# Mutating a minibinder against an acetyltransferase

The target was an acetyltransferase, or possibly one domain of it.

Target sequence: MFLKKKQNGHLVEILGLGDLFNPMHKMVPGRLHYGEELQDPEKFAKSDLMFPSGEDLPRCWVDPHYRDSELKK

Starting binder sequence: SNGNSVETVREFLALAFEFEAAAKKMKDARDRRISLMLVRDIKSIARARLRKGQPLSPQELEDVIAYHQAILQLMGGNPVLERKLAALVKKAYQ

Predicted complex (target, then binder):
């Protein structure tokens, strides 16, 4: 899965989907994709990432309390 | 493990189609788009392995499971699909 950095639009390959989808985790392992060189894995803050379309990540991936504000769906 | 076989890949692909059908019925348009994107990723992984006649790698198995769990989060749960996923996960790790 690829996301992009909000600041500069650089693509980030997500290396830990379990971290991405878990709202208790603030950081996700990823790999920056740019140029011709393969970058080493590093940690990215979810708050700095968005979908390539420019949409924000769903609340259930970033907010540990996403269910606390919704008593009924 | 003997549970993680080419047949397991077929079963996860079949489950992905069931998740797709449920995702298409979601009322929130953004959650529906994201859920269908995740289904597409599951299908891509599963189909690539089936073309090679190979089981999912351990990492791919974890990814496919994580994708299904994320779709369940987006739809606010689904007891039928949760039971099907749980059964298939249990089989895959036998």
């Amino acid at each position: 899965m690829f996301l992009k950095k909000k600041q500069n639009g650089h693509l980030v390959e997500i290396l830990g989907l379990g971290d991405l989808f878990n709202p208790m985790h603030k950081m996700v392992p990823g790999r920056l994709h740019y140029g011709e060189e393969l970058q080493d894995p590093e940690k990215f803050a979810k708050s700095d990432l968005m979908f390539p379309s420019g949409e924000d990540l769903p609340r259930c991936w970033v907010d540990p309390h996403y269910r606390d504000s919704e008593l009924k769906k | 493990s003997n549970g993680n076989s080419v047949e397991t890949v077929r079963e996860f692909l079949a489950l992905a189609f069931e998740f797709e059908a449920a995702a298409k019925k979601m009322k929130d348009a953004r959650d529906r788009r994201i859920s269908l994107m995740l289904v597409r990723d599951i299908k891509s992984i599963a189909r690539a392995r089936l073309r090679k006649g190979q089981p999912l790698s351990p990492q791919e198995l974890e990814d496919v499971i994580a994708y299904h769990q994320a779709i369940l989060q987006l739809m606010g749960g689904n007891p039928v699909l949760e039971r099907k996923l749980a059964a298939l996960v249990k089989k895959a790790y036998q």

Nothing here was measured at the bench: every structure and every effect on binding was a computed prediction.

## R30->E

The outcome of R30->E was a large predicted loss of binding. In the starting design, which served as the first baseline, binder R30 on helix 2 hydrogen bonded to the backbone of target D56 and L57. With glutamate there, the binder could not be placed reliably on the target.

Arginine can donate hydrogen bonds to backbone carbonyls, whereas charged glutamate cannot. The mutation also put a negative charge near target E55 and D56, so lost bonding and repulsion probably both contributed. R30 was retained.

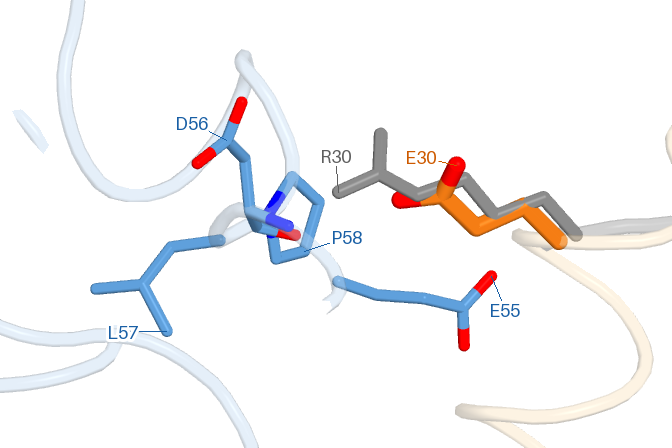
Binder R30->E is overlaid on the earlier pose, with the old side chain in gray, the new one in orange, and target E55, D56, L57 and P58 in blue. Dashes in these pictures mark polar contacts in a single prediction; the description keeps to bonds found in a majority of the models.

## D41->E and Q73->R

With D41->E and Q73->R together, predicted binding moved upward from the baseline. On binder helix 3, Q73 had only grazed target F21, P23, C60, W61 and Y66. The longer arginine hydrogen bonded to the backbone of target F21 and lay against C60 and Y66.

On binder helix 2, E41 just brushed target M1, as D41 had. Binder L38 also gained packing against target M1, and binder R30 against target D56. The arginine made the more visible change, but this variant could not divide the credit between the mutations. Both entered the baseline.

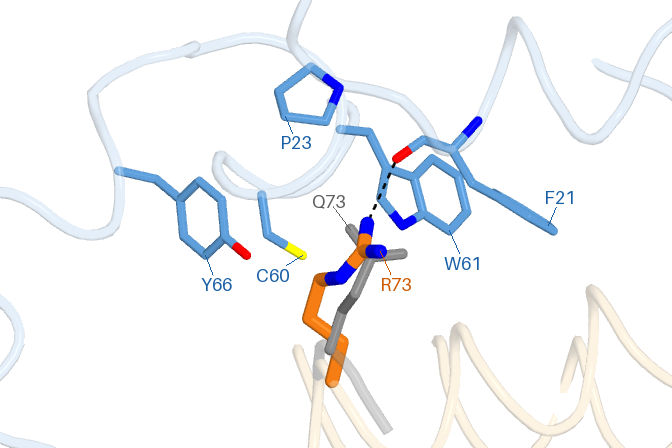
Binder Q73->R is shown with target F21, P23, C60, W61 and Y66.

## R30->N and R73->L

For the variant with R30->N and R73->L, the computed result was a large loss of binding relative to the baseline. Both arginines had bonded to the target's main chain, binder R30 at target D56 and L57, and binder R73 at target F21. No dependable bound arrangement emerged without them.

Asparagine has much less reach than arginine, and a leucine side chain cannot hydrogen bond. Since replacing R30 alone had already been costly, that change may have been enough here, although the effects were not separated. Neither mutation was kept.

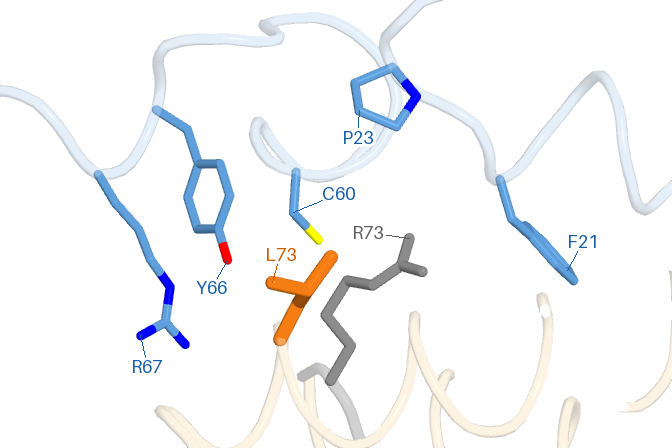
Binder R73->L is shown with target F21, P23, C60, Y66 and R67.

## A70->I

For predicted binding, A70->I was strongly detrimental. Binder A70 on helix 3 had rested against target F21, and the isoleucine variant had no convincing docked position.

Enlarging an alanine next to an aromatic ring can bury more hydrophobic surface, provided there is room. Here the helix probably sat so close to the ring that a bulky, beta-branched side chain could not fit. The baseline kept its alanine.

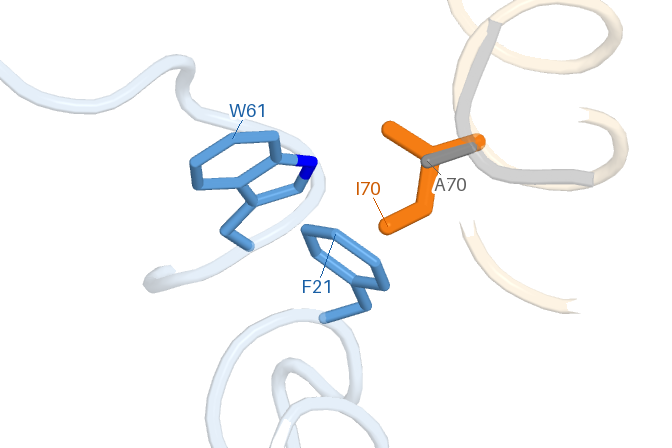
Binder A70->I is overlaid on the earlier pose beside target F21 and W61.

## R73->P

Predicted affinity for the R73->P variant stayed about the same. Proline gave up the hydrogen bond from binder R73 to the backbone of target F21, but still packed against target C60 and Y66.

Proline usually strains a helix because it lacks a backbone NH and restricts the chain's geometry. Its tolerance here suggested that the arginine's hydrogen bond and charge were dispensable, at least while the packing survived. With no clear gain, R73 stayed.

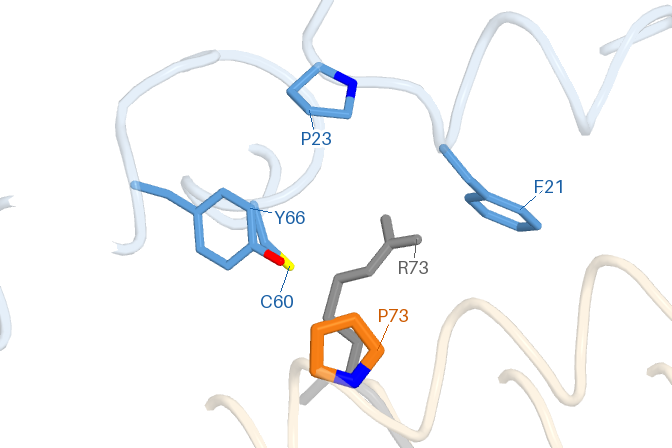
Binder R73->P appears beside target F21, P23, C60 and Y66.

## E41->A and R73->E

The outcome of E41->A with R73->E was a large loss in modelled binding. Binder A41 lost the light touch that glutamate had made with target M1. Binder E73 still packed against target C60 and formed a hydrogen bond to Y66, but no longer bonded to the F21 backbone. Binder L38 also came away from target M1 and W61.

Shortening residue 41 may have loosened the neighbouring packing, reversing the charge at 73 may have been unfavourable, or both. A new hydrogen bond evidently did not guarantee a better interface. The pair was discarded.

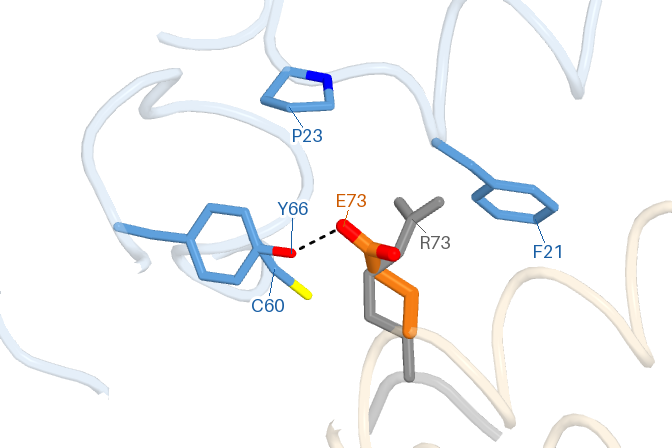
Binder R73->E is drawn with target F21, P23, C60 and Y66.

## Y67->L

Y67->L shifted predicted binding upward. Binder Y67 on helix 3 had contacted target M1, L17 and F21, and leucine kept the L17 and F21 contacts. Around it, binder L38 reached target F21, and binder E41 gained a hydrogen bond to the backbone of target M1. Packing was lost between binder R30 and target D56, and between binder R73 and target C60.

One plausible reading was that the smaller side chain still covered the hydrophobic patch while letting its neighbours settle closer. L67 joined the baseline.

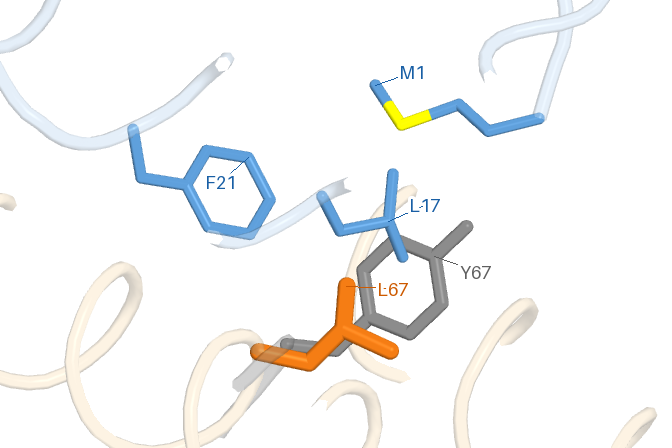
Binder Y67->L is shown with target M1, L17 and F21.

## A23->V

For A23->V, the predicted result was near parity with the baseline. Neither alanine nor valine at this site on binder helix 1 made a lasting contact with the target. Elsewhere, binder R73 picked up packing against target C60 and Y66, while binder R30 lost its hydrogen bond to the target L57 backbone.

A little extra bulk away from the interface seemed to be tolerated without offering anything. The mutation was not carried forward.

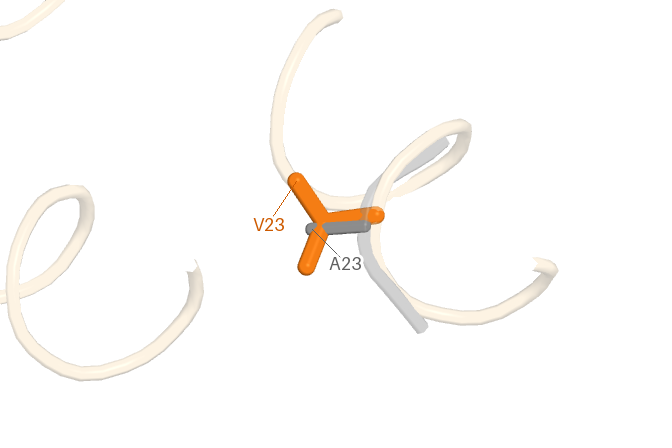
Binder A23->V is shown with no target residue near enough to draw.

## R33->H and I34->W

Together, R33->H and I34->W were severely detrimental to predicted binding. On binder helix 2, R33 had formed a salt bridge with target E55, and I34 had nestled against target F51, P58 and W61. The variant could not be docked with any certainty.

Histidine is shorter than arginine and mostly uncharged at neutral pH, making it a poor salt bridge substitute. Tryptophan may also have overfilled the space that isoleucine occupied. Either could have caused the loss, and both were dropped.

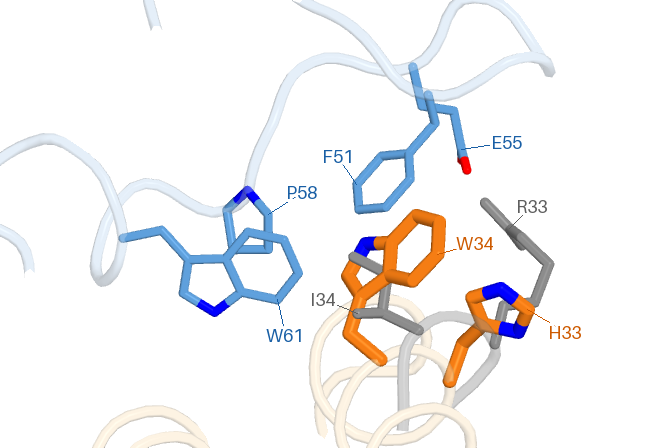
Binder R33->H and I34->W appear with target F51, E55, P58 and W61.

## R40->E

Predicted affinity for the R40->E variant went up. Neither side chain at this position on binder helix 2 touched the target consistently, and the only contact change was that binder R30 lost its hydrogen bond to the target L57 backbone.

The contacts did not explain the gain. Reversing a charge can alter longer-range electrostatics or interactions within a helix, but those remained guesses. E40 became part of the baseline.

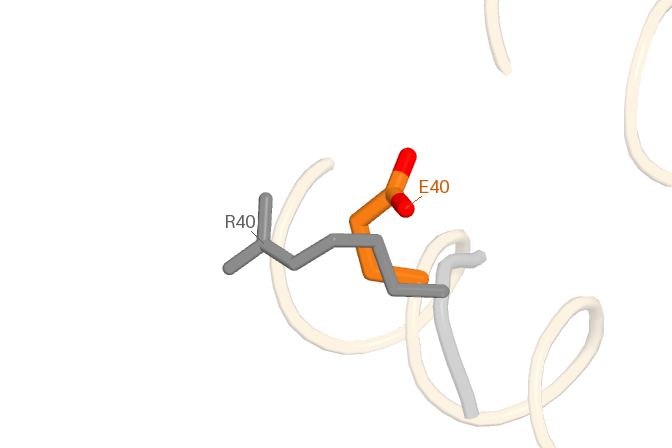
Binder R40->E is shown without target residues, as none lay close enough.

## A66->L

The outcome of A66->L was no real change in predicted binding. In this baseline, binder A66 on helix 3 lay against target L17 and F21, and leucine did the same. Binder R30 traded its salt bridge with target E55 for packing against D56 and a hydrogen bond to the L57 backbone. Binder L38 lost contact with target F21, and binder D63 lost a hydrogen bond to the target L17 backbone.

The site apparently had room for a larger residue, though any benefit may have been offset by these shifts. A66 was retained.

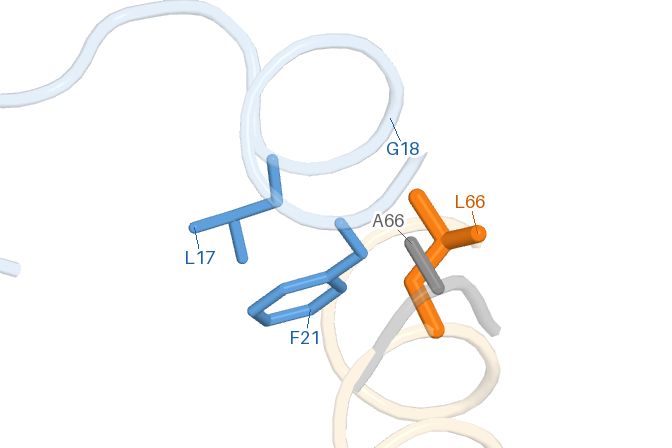
Binder A66->L is drawn beside target L17, G18 and F21.

## I34->M

I34->M sent predicted binding sharply downward. Like isoleucine, binder M34 contacted target F51 and P58, but it lay against E55 and no longer met W61. Binder R30 also gained packing against target E55, while binder L38 lost target M1.

Methionine is hydrophobic and similar in volume to isoleucine, but it is unbranched and more flexible. The result suggested that this aromatic and proline patch was sensitive to shape, with the compact branch fitting better. The baseline kept I34.

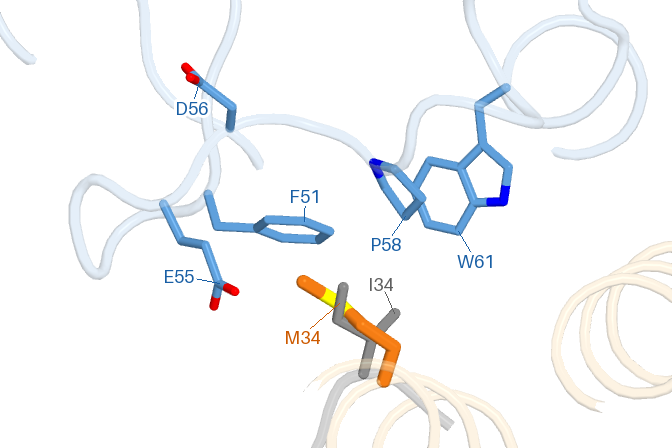
Binder I34->M is shown among target F51, E55, D56, P58 and W61.

## E41->D

For E41->D, the computed result was a large loss of binding against the baseline. Binder E41 had packed against target M1 and hydrogen bonded to its backbone. Aspartate only skimmed that residue, and binder L38 lost its contact with it too.

The two acids carry the same charge and differ by one methylene, so reach was the likely issue. This reversion isolated half of the earlier D41->E and Q73->R pair and showed that glutamate mattered, at least with binder L67 and E40 present. E41 stayed.

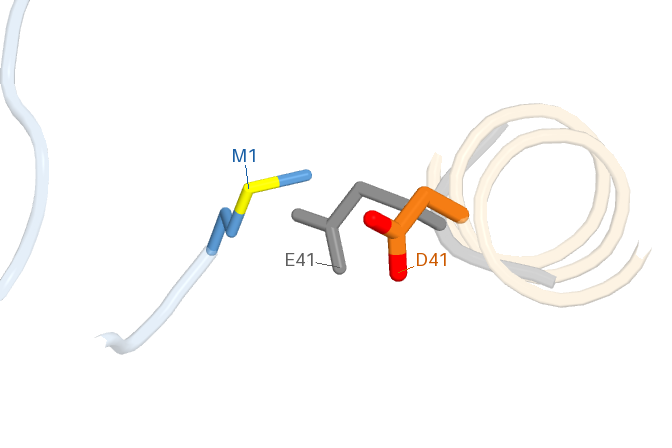
Binder E41->D appears next to target M1.

## L74->N

For modelled binding, L74->N was detrimental. Binder L74 on helix 3 had sat against target C60, which asparagine hardly reached. Binder I34 lost target F51 and binder L38 lost target M1, although binder R30 gained packing against target E55.

A polar amide is costly to bury without hydrogen bond partners, and it probably suited this nonpolar contact less well than leucine. The changes on helix 2 hinted that the disturbance spread across the interface. The mutation was rejected.

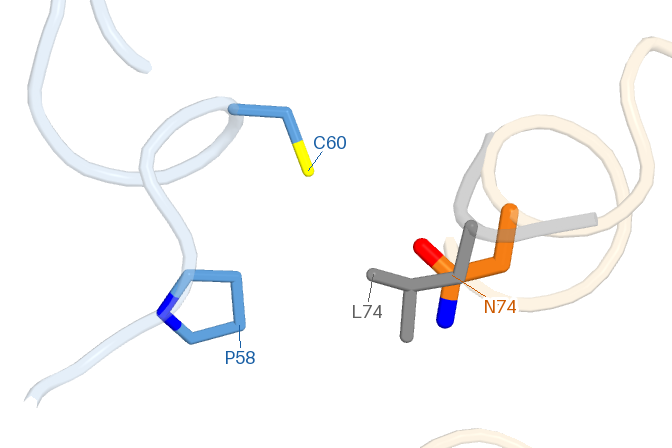
Binder L74->N is shown with target P58 and C60.

## I34->W and A66->F

Predicted affinity for the variant with I34->W and A66->F fell steeply. Binder I34 had fitted against target F51, P58 and W61, and binder A66 against target L17 and F21. With both aromatics installed, no trustworthy complex was obtained.

Tryptophan was the stronger suspect, since position 34 had not tolerated even methionine, whereas 66 had accepted leucine. Still, neither mutation was tested alone, and phenylalanine might also have crowded its site. Neither was adopted.

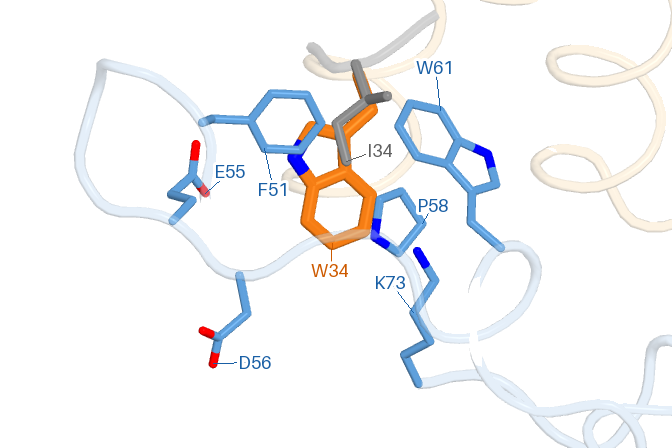
Binder I34->W is drawn with target F51, E55, D56, P58, W61 and K73.

## Q69->R

The outcome of Q69->R was essentially unchanged predicted binding. Although position 69 lay on binder helix 3 beside the closely packed A70, neither glutamine nor arginine held a contact with the target.

Consecutive helix residues point about 100 degrees apart, so this side chain probably faced enough solvent to accommodate the added length and charge. Q69 remained.

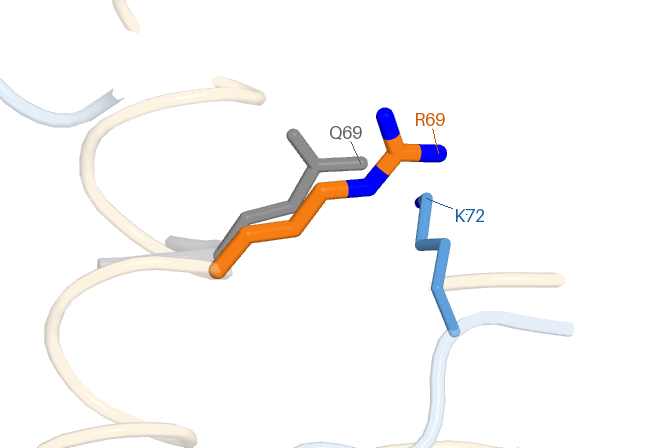
Binder Q69->R is shown with target K72.

## The final design

The best design was the baseline established by R40->E. It carried R40->E, D41->E, Y67->L and Q73->R, and was predicted to bind far better than the start, with a confidently modelled interface.

Final binder sequence: SNGNSVETVREFLALAFEFEAAAKKMKDARDRRISLMLVEEIKSIARARLRKGQPLSPQELEDVIALHQAILRLMGGNPVLERKLAALVKKAYQ

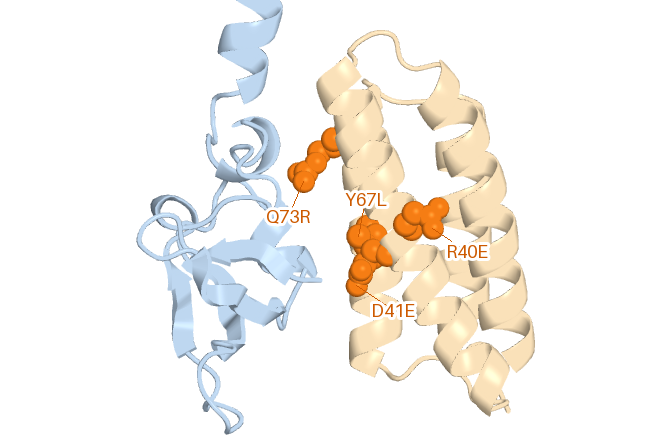
The whole final complex shows the target in pale blue and the binder in pale orange, with side chains that differ from the start as orange spheres.

## What this target wanted from a binder

On binder helix 2, the predictions favoured arginines at 30 and 33, both paired with target E55, with R30 also bonding to the target D56 backbone. They favoured a compact, branched I34 against target F51, P58 and W61, supported by hydrophobic binder M37 and L38. Binder position 41 did best with glutamate, long enough to reach the target M1 backbone. Glutamate was also preferred over arginine at binder 40, for no reason visible in the contacts.

On binder helix 3, they favoured close nonpolar packing around target L17 and F21, with leucine over tyrosine at binder 67, a small alanine at 70, and either alanine or leucine at 66. Binder D63 bonded to the target L17 backbone but was never varied. Binder L74 supplied a hydrophobic partner for target C60, while binder 73 did about equally well with arginine or proline.

The binder changes to avoid, according to the predictions, were an acid at 30, methionine and probably tryptophan at 34, a shortened side chain at 41, branched bulk at 70 and a polar amide at 74. Overall, they favoured side chains of matching reach and shape over simply larger or more hydrophobic ones.